Substitutions in a minibinder against 6-carboxy-5,6,7,8-tetrahydropterin synthase

The site on 6-carboxy-5,6,7,8-tetrahydropterin synthase from an Acidobacteriota bacterium posed a mixed chemical problem. A strand running from F110 to Y114 offered backbone hydrogen bonds and nonpolar surface, but around it lay the charged side chains of D18, E80, R84 and E106. A binder had to cover the former while accommodating the latter.

Target sequence: MRFTICSSFLATHRIRIDVDGTLEPMHAHNWRIGAFLTVPENNMGAVSEAEAFLSEWVSRYDGNCLNDVAPFDAINPTAEEVARALADEITDSVPKATVECIEVGEAAGFSAIYWPEAK

Starting binder, 70 residues: MKLIPLKPYKFIVKSGKFTVTQETNVLKDPETGKYYFRDPETGRLYEIESEDLEKAKNDTIHIENPKLVN

Structure prediction before any mutation:
Amino acid sequence: MRFTICSSFLATHRIRIDVDGTLEPMHAHNWRIGAFLTVPENNMGAVSEAEAFLSEWVSRYDGNCLNDVAPFDAINPTAEEVARALADEITDSVPKATVECIEVGEAAGFSAIYWPEAK
Amino acid sequence: MKLIPLKPYKFIVKSGKFTVTQETNVLKDPETGKYYFRDPETGRLYEIESEDLEKAKNDTIHIENPKLVN
Repeated sequence: MRFTICSSFLATHRIRIDVDGTLEPMHAHNWRIGAFLTVPENNMGAVSEAEAFLSEWVSRYDGNCLNDVAPFDAINPTAEEVARALADEITDSVPKATVECIEVGEAAGFSAIYWPEAK
Repeated sequence: MKLIPLKPYKFIVKSGKFTVTQETNVLKDPETGKYYFRDPETGRLYEIESEDLEKAKNDTIHIENPKLVN
């Protein structure tokens, strides 16, 4: 059974530029999250677990700077890395759910999608 | 290198396990005639293959594993 959970939060971040390591200025975004998941048929308990996990995960960052909260205190908090991190945490914390992909949008017209099973 | 910005395109870029969608300008090097785009998040510059630009529809360009420029 496929389902999608959508959420959002307000957070700032600073990105380290790959080519010279310079930190960009801090920027605020309304982060949009789309988790595209699969659970066993008719397992509404697994759906509820995934929803509760995402709500708690979002609460870690909402109103904060991503660079100050693990794992983004060590990982450059790009849209790509936020998507990968969420996919990994859902996989570890909601074992009955399979992540098809995670979409993270940080600005109008900018999003990243992470596909855990892509070739 | 002096790059001339052309009109913006919607870029859909696949690289490894990621698909990144962003709107940015196609950049042209008038000396070589080559085309580029810059990832606004990382500052990385990538070359656009002429085939990918020629296939664009509705100002949307699809690129797979773009070549990073140093």

In the starting design, the binder's second strand paired with the target strand, while binder D39, E41 and R44 lay against the neighbouring surface. All structures were computed, and each change in binding was a prediction, judged by how a structure prediction model scored the variant's interface. Each variant was made from, and compared with, the current lead, which at first was the starting design.

(1) F18L changed a residue in the binder's second strand whose ring packed against target E80, R84 and Y114. The variant was far inferior by the score, and no reliable complex was predicted. Leucine kept the hydrophobic character but probably lacked the reach and flat face needed to span the target's helix and strand.

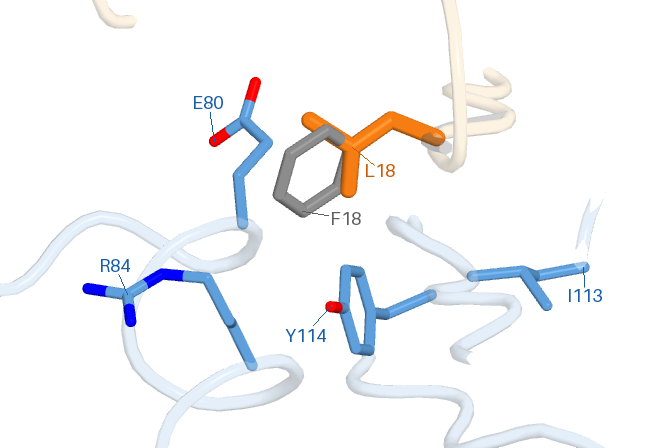
F18L near target E80, R84, I113 and Y114, with the old side chain in gray, the new one in orange and target residues in blue. Here and below, any dashes link polar atoms that lie close in one sampled model; the discussion ignores those that don't recur across predictions.

(2) K17I altered the loop just before that strand, where the lysine lay against target Y114, P116 and A118 and hydrogen-bonded to the backbones of W115 and P116. By the score, the result was far inferior, and the binder could not be placed with confidence. Isoleucine branches at its β-carbon, which may have hindered the local backbone shape needed to pair with W115.

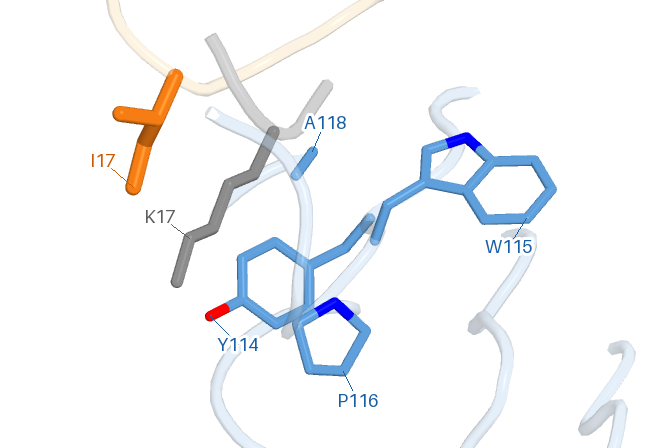
K17I beside target Y114, W115, P116 and A118.

(3) R44K exchanged one basic residue for another in the binder's fourth strand, where arginine packed against target D18 and formed a salt bridge with it. The score was essentially unchanged, and arginine stayed. Lysine made both interactions, suggesting that either positive side chain could serve this aspartate.

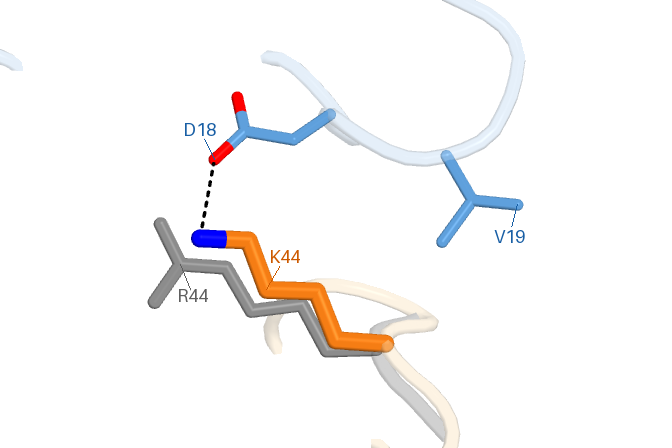
R44K with target D18 and V19.

(4) T19L replaced a binder threonine that paired with the backbone of target I113 and also hydrogen-bonded to W115. This variant proved far inferior by the score and gave no dependable binding geometry. Leucine has no hydroxyl to offer and favors strands less than threonine does, and either difference could have unsettled the pairing.

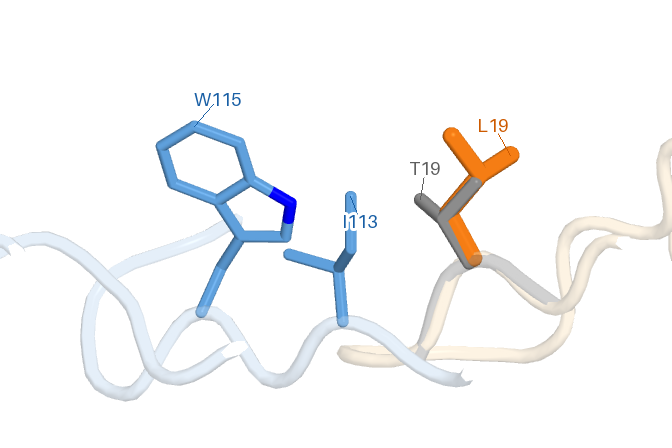
T19L next to target I113 and W115.

(5) F18N put a small amide in place of the binder ring that rested on target E80, R84 and Y114. The score ranked it far inferior, with the binder's placement left uncertain. Since both a polar and an aliphatic replacement had now fared badly, the position appeared to need a broad aromatic surface.

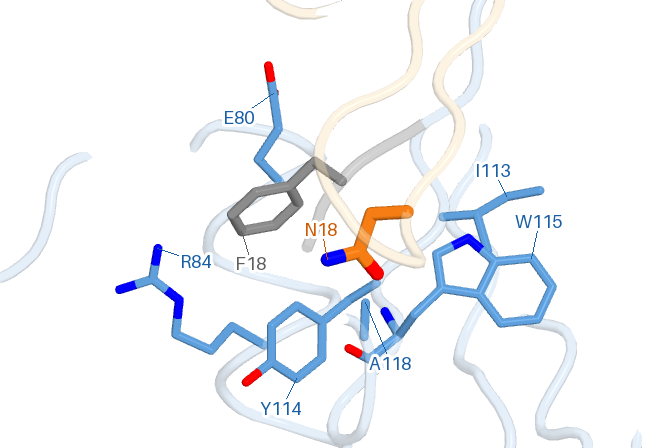
F18N laid onto the earlier design's pose, with target E80, R84, Y114 and their neighbours.

(6) V20I added one carbon to a binder strand residue that sat against target E80, F110 and A112. The variant was comparable by the score and was not retained. Isoleucine touched the same residues, so there seemed to be room for the extra carbon but little to gain from it.

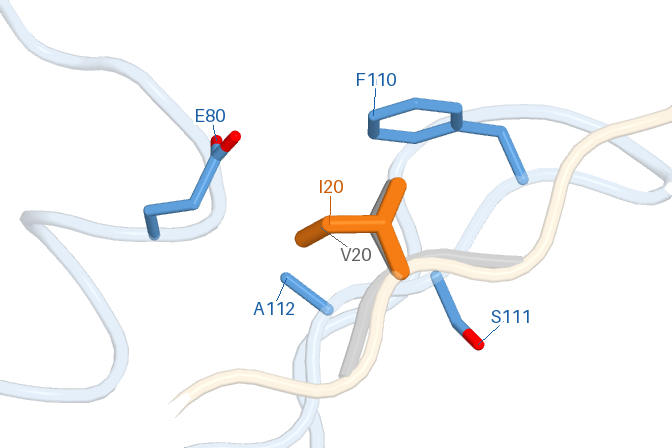
V20I among target E80, F110, S111 and A112.

(7) T21I changed the next residue of the binder strand, whose contact with the target was a backbone hydrogen bond to S111. The variant was superior by the score and became the current lead. The bond persisted, and binder T19 now packed against target I113. Isoleucine gained no side-chain contact of its own, so its benefit may have been indirect, with a nonpolar, strand-favoring residue helping to seat the paired segment.

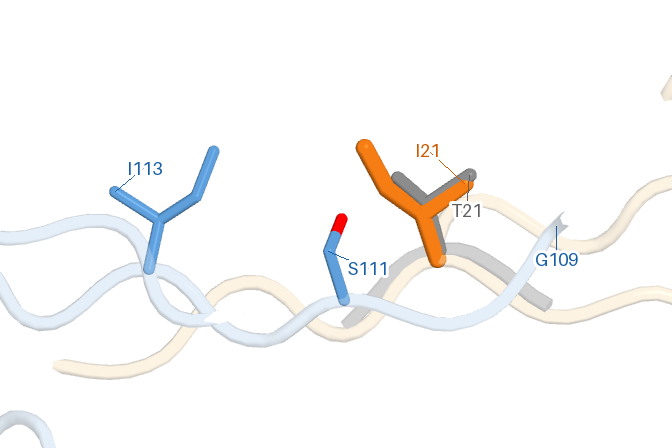
T21I opposite target G109, S111 and I113.

(8) K17E reversed the charge of the binder lysine that touched target Y114, P116 and A118 and bonded to the W115 and P116 backbones. The score barely moved, and lysine was kept. Glutamate retained only the packing on Y114 and the backbone bond with W115. The positive charge and the contacts with P116 and A118 therefore seemed dispensable.

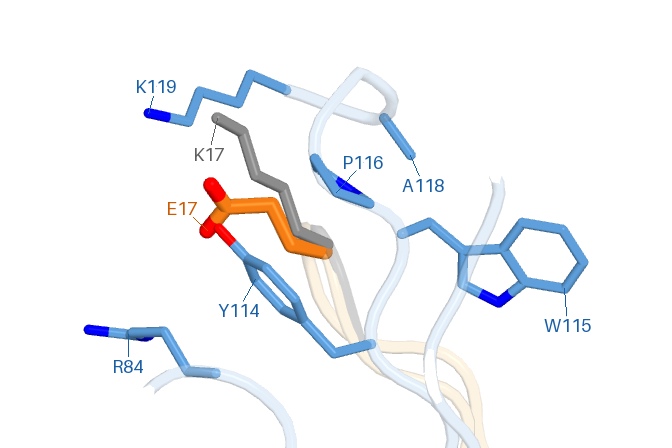
K17E with target R84, Y114, W115, P116, A118 and K119.

(9) D39K reversed a charge in the binder's third strand, where the aspartate sat close to the similarly charged target E80. By the score this variant was superior, and the substitution was carried forward. Lysine formed a salt bridge with E80, while target F110 gained a contact with binder P40 and lost one with binder Q22. Turning a repulsion into an attraction was the likeliest source of the gain.

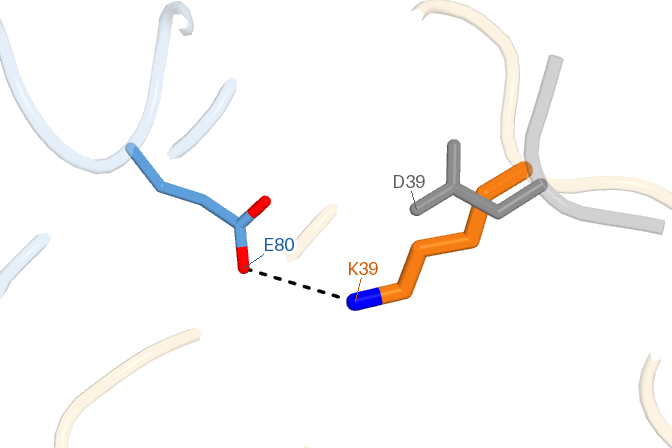
D39K facing target E80.

(10) E23I and E41D were made together. Binder E23, in the second strand, shared a backbone hydrogen bond with target G109. Binder E41, in a loop, packed against target I15, T78 and F110 and bonded to the A79 backbone, but lay near the acidic E80 and E106. The pair was superior by the score, and both substitutions entered the current lead. I23 kept the backbone bond and added packing on G109, and binder Q22 regained F110. The shorter D41 packed only on F110 and remained near both acids. Better packing at the end of the strand pairing was a plausible cause, but neither substitution was tested alone.

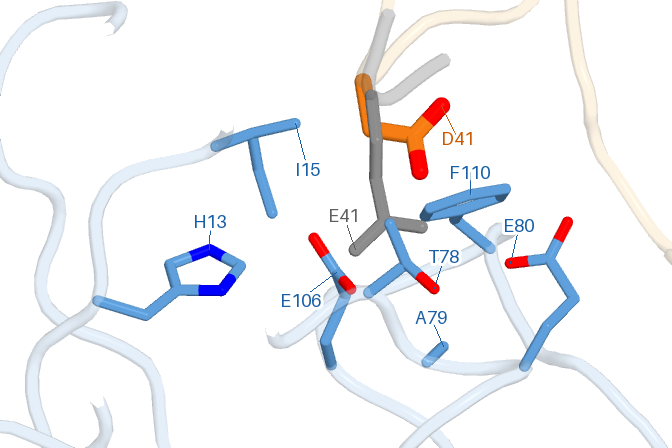
E41D with target I15, T78, A79, E80, E106 and F110.

(11) V20T swapped a methyl group for a hydroxyl on the binder valine, which now touched target E80 and F110. The outcome was inferior by the score, so valine remained. Threonine touched both residues and A112 as well, so lost contacts were not the explanation. Because isoleucine had been tolerated, the likely cost was placing a polar group against the nonpolar F110 and A112.

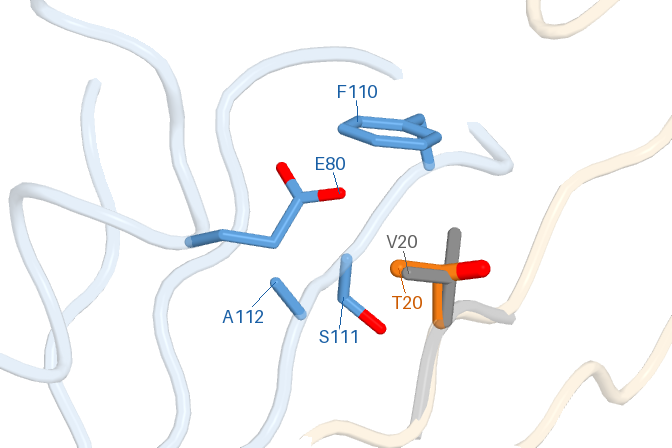
V20T among target E80, F110, S111 and A112.

(12) F18L was combined with I23P. In the current lead, binder F18 packed on target E80, R84 and Y114, and binder I23 both bonded to and lay against G109. The score placed the combination far inferior. L18 no longer reached R84, and P23 only grazed A108, G109 and F110. Binder D41 lost F110 and moved away from E106, while binder T42 met target D18. Proline lacks a backbone NH and suits strand pairing poorly, but F18L had already been damaging alone, so proline's share could not be determined.

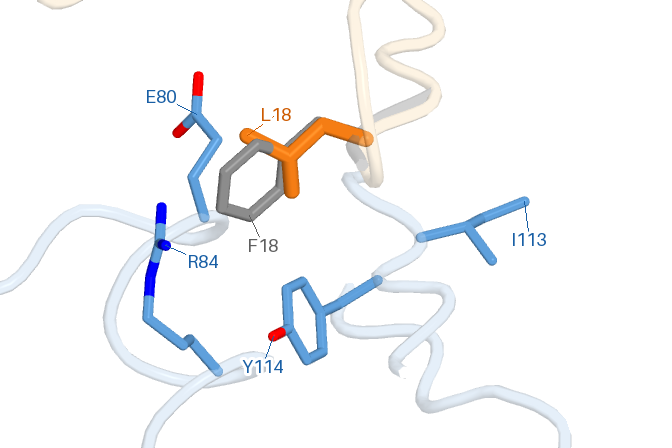
F18L, in the variant also carrying I23P, near target E80, R84, I113 and Y114.

(13) K17R and D41L changed both binder loops at the interface. The lysine packed on target Y114 and P116 and bonded to the W115 and P116 backbones, while the aspartate touched F110 near E80 and E106. This variant was far inferior by the score. R17 kept the bonds and spread along target residues Y114 to A118, and binder T19 packed on I113. L41 touched target E24 instead of F110. Displacement of that loop might have outweighed the added contacts and the removal of a repulsion, although the two substitutions were not separated.

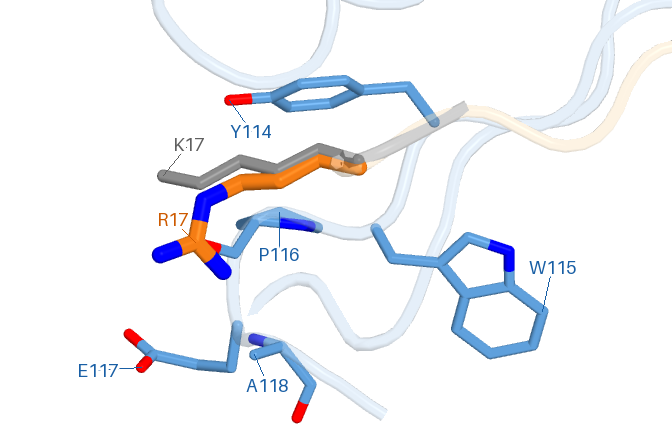
K17R along target Y114, W115, P116, E117 and A118.

(14) N70T altered the binder's C-terminal residue, which had no persistent contact with the target. The variant was about level by the score and was not kept. Threonine made no lasting contact either, consistent with a position outside the interface.

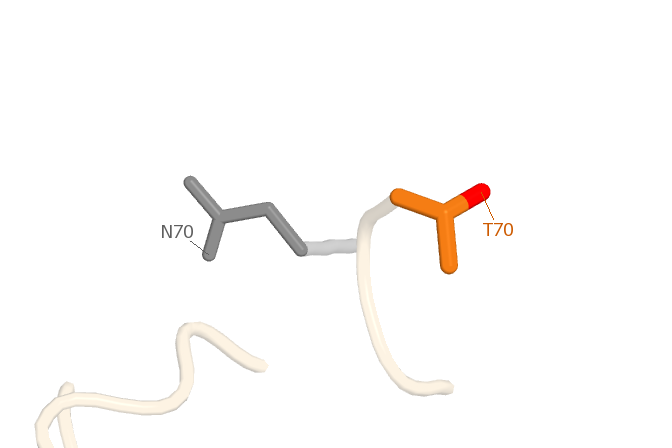
N70T, with no target residue close enough to be drawn.

(15) K39F put an aromatic ring in place of the binder lysine that formed a salt bridge with target E80. It emerged far inferior by the score. Phenylalanine found no stable partner on the target, and binder P40 lost its packing on F110. With lysine outranking both an acidic and a neutral residue, the attraction to E80 itself appeared to matter, perhaps also by holding the adjacent loop in place.

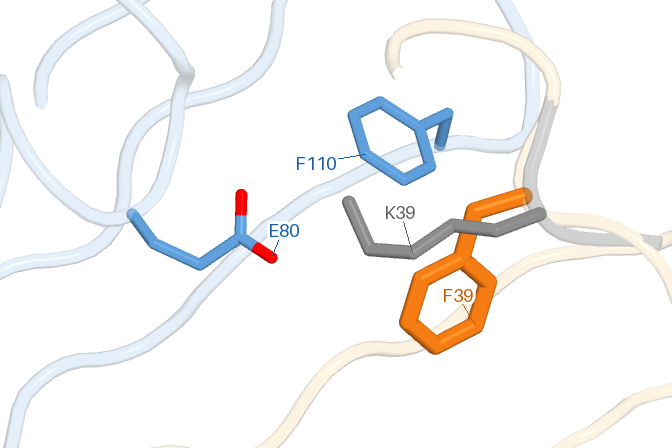
K39F near target E80 and F110.

(16) P40N and D41Y replaced adjacent binder loop residues that both packed on target F110, the aspartate also lying near E80 and E106. By the score the pair was inferior, and it was set aside. N40 still touched F110, while Y41 packed against target I15, T78, E106 and F110 and hydrogen-bonded to E106. Binder T42 gained contacts with target D18 and the V19 backbone, and binder T19 with I113. These richer contacts did not explain the decline. Loss of proline's rigidity or strain from the bulky tyrosine might have been responsible.

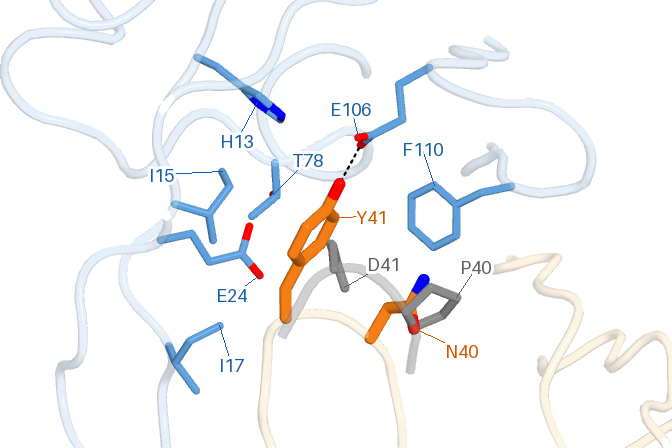
D41Y and P40N with target I15, T78, E106, F110 and nearby residues.

(17) K17L removed the charge of the binder lysine that lay on target Y114 and P116 and bonded to the W115 and P116 backbones. The variant was roughly equivalent by the score, and the current lead stood. Leucine packed on Y114 and A118 and preserved the backbone bond with W115. Its tolerance, like that of glutamate, suggested that isoleucine's trouble had been β-branching rather than hydrophobicity, although isoleucine was tested on an earlier design.

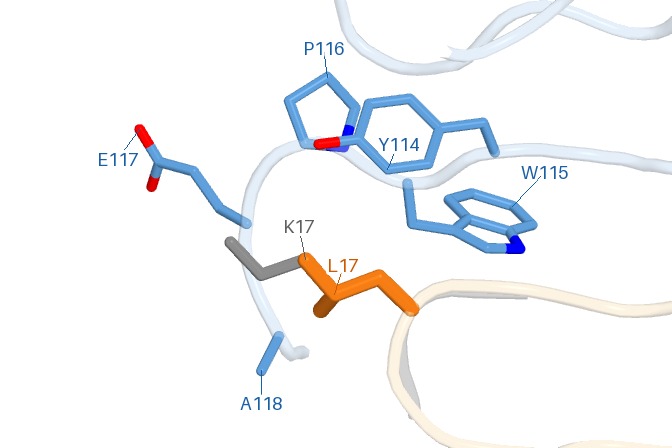
K17L beside target Y114, W115, P116, E117 and A118.

(18) Q22W and P40I changed two binder residues that each packed against target F110, one from the second strand and one from a loop. The score found this variant far inferior. W22 still touched F110, but I40 had no consistent target contact, and binder I23 lost its packing on G109. The large indole may have crowded the site, or the loop may have shifted without proline; the paired test could not distinguish these.

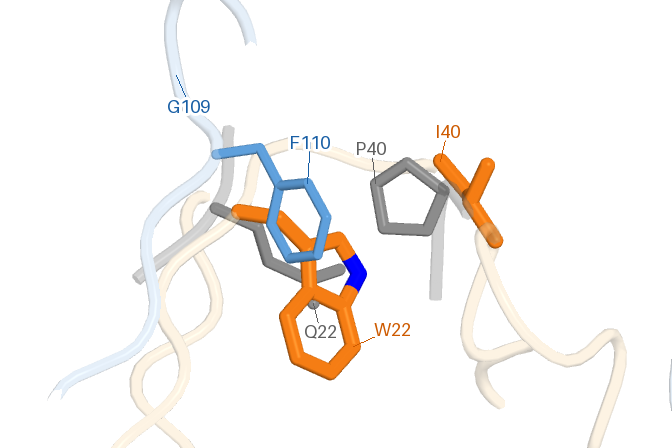
Q22W and P40I with target G109 and F110.

The best design overall was variant 10, carrying T21I, E23I, D39K and E41D. It was far superior to the starting design by the score, and its interface was predicted with confidence.

Final binder sequence: MKLIPLKPYKFIVKSGKFTVIQITNVLKDPETGKYYFRKPDTGRLYEIESEDLEKAKNDTIHIENPKLVN

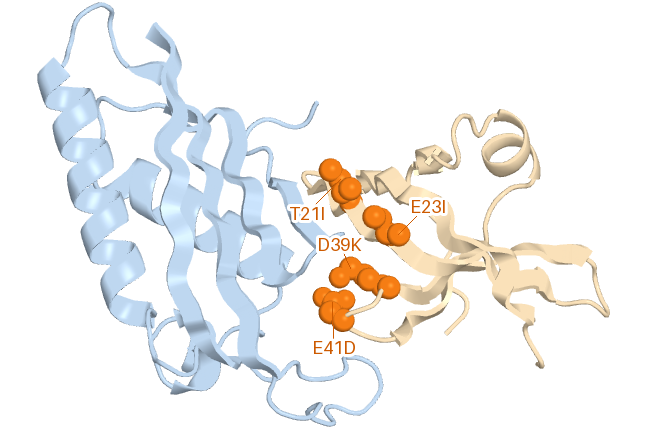
The whole final complex, with the target in pale blue, the binder in pale orange and the side chains that differ from the start as orange spheres.

For this target, the predictions favored a continuous backbone pairing of binder positions 17, 19, 21 and 23 with target W115, I113, S111 and G109. Along it, they favored phenylalanine at 18 across target E80, R84 and Y114, threonine at 19 bonding to W115, and valine or isoleucine at 20 against F110. Isoleucine was preferred to threonine at 21, and isoleucine at 23 was supported only together with aspartate at 41. Beside the strand, the preferred design answered two target acids with positive charges, using lysine at 39 for E80 and arginine at 44 for D18, where lysine served about as well. Position 17 accepted lysine, glutamate or leucine.

The predictions argued against smaller side chains at binder position 18, isoleucine at 17, leucine at 19, a hydroxyl at 20, and aspartate or phenylalanine at 39. On the weaker evidence of paired substitutions, they also disfavored proline at 23 and favored keeping binder Q22, P40 and D41 around target F110. Bulkier replacements there brought no predicted gain in binding, even when they added contacts.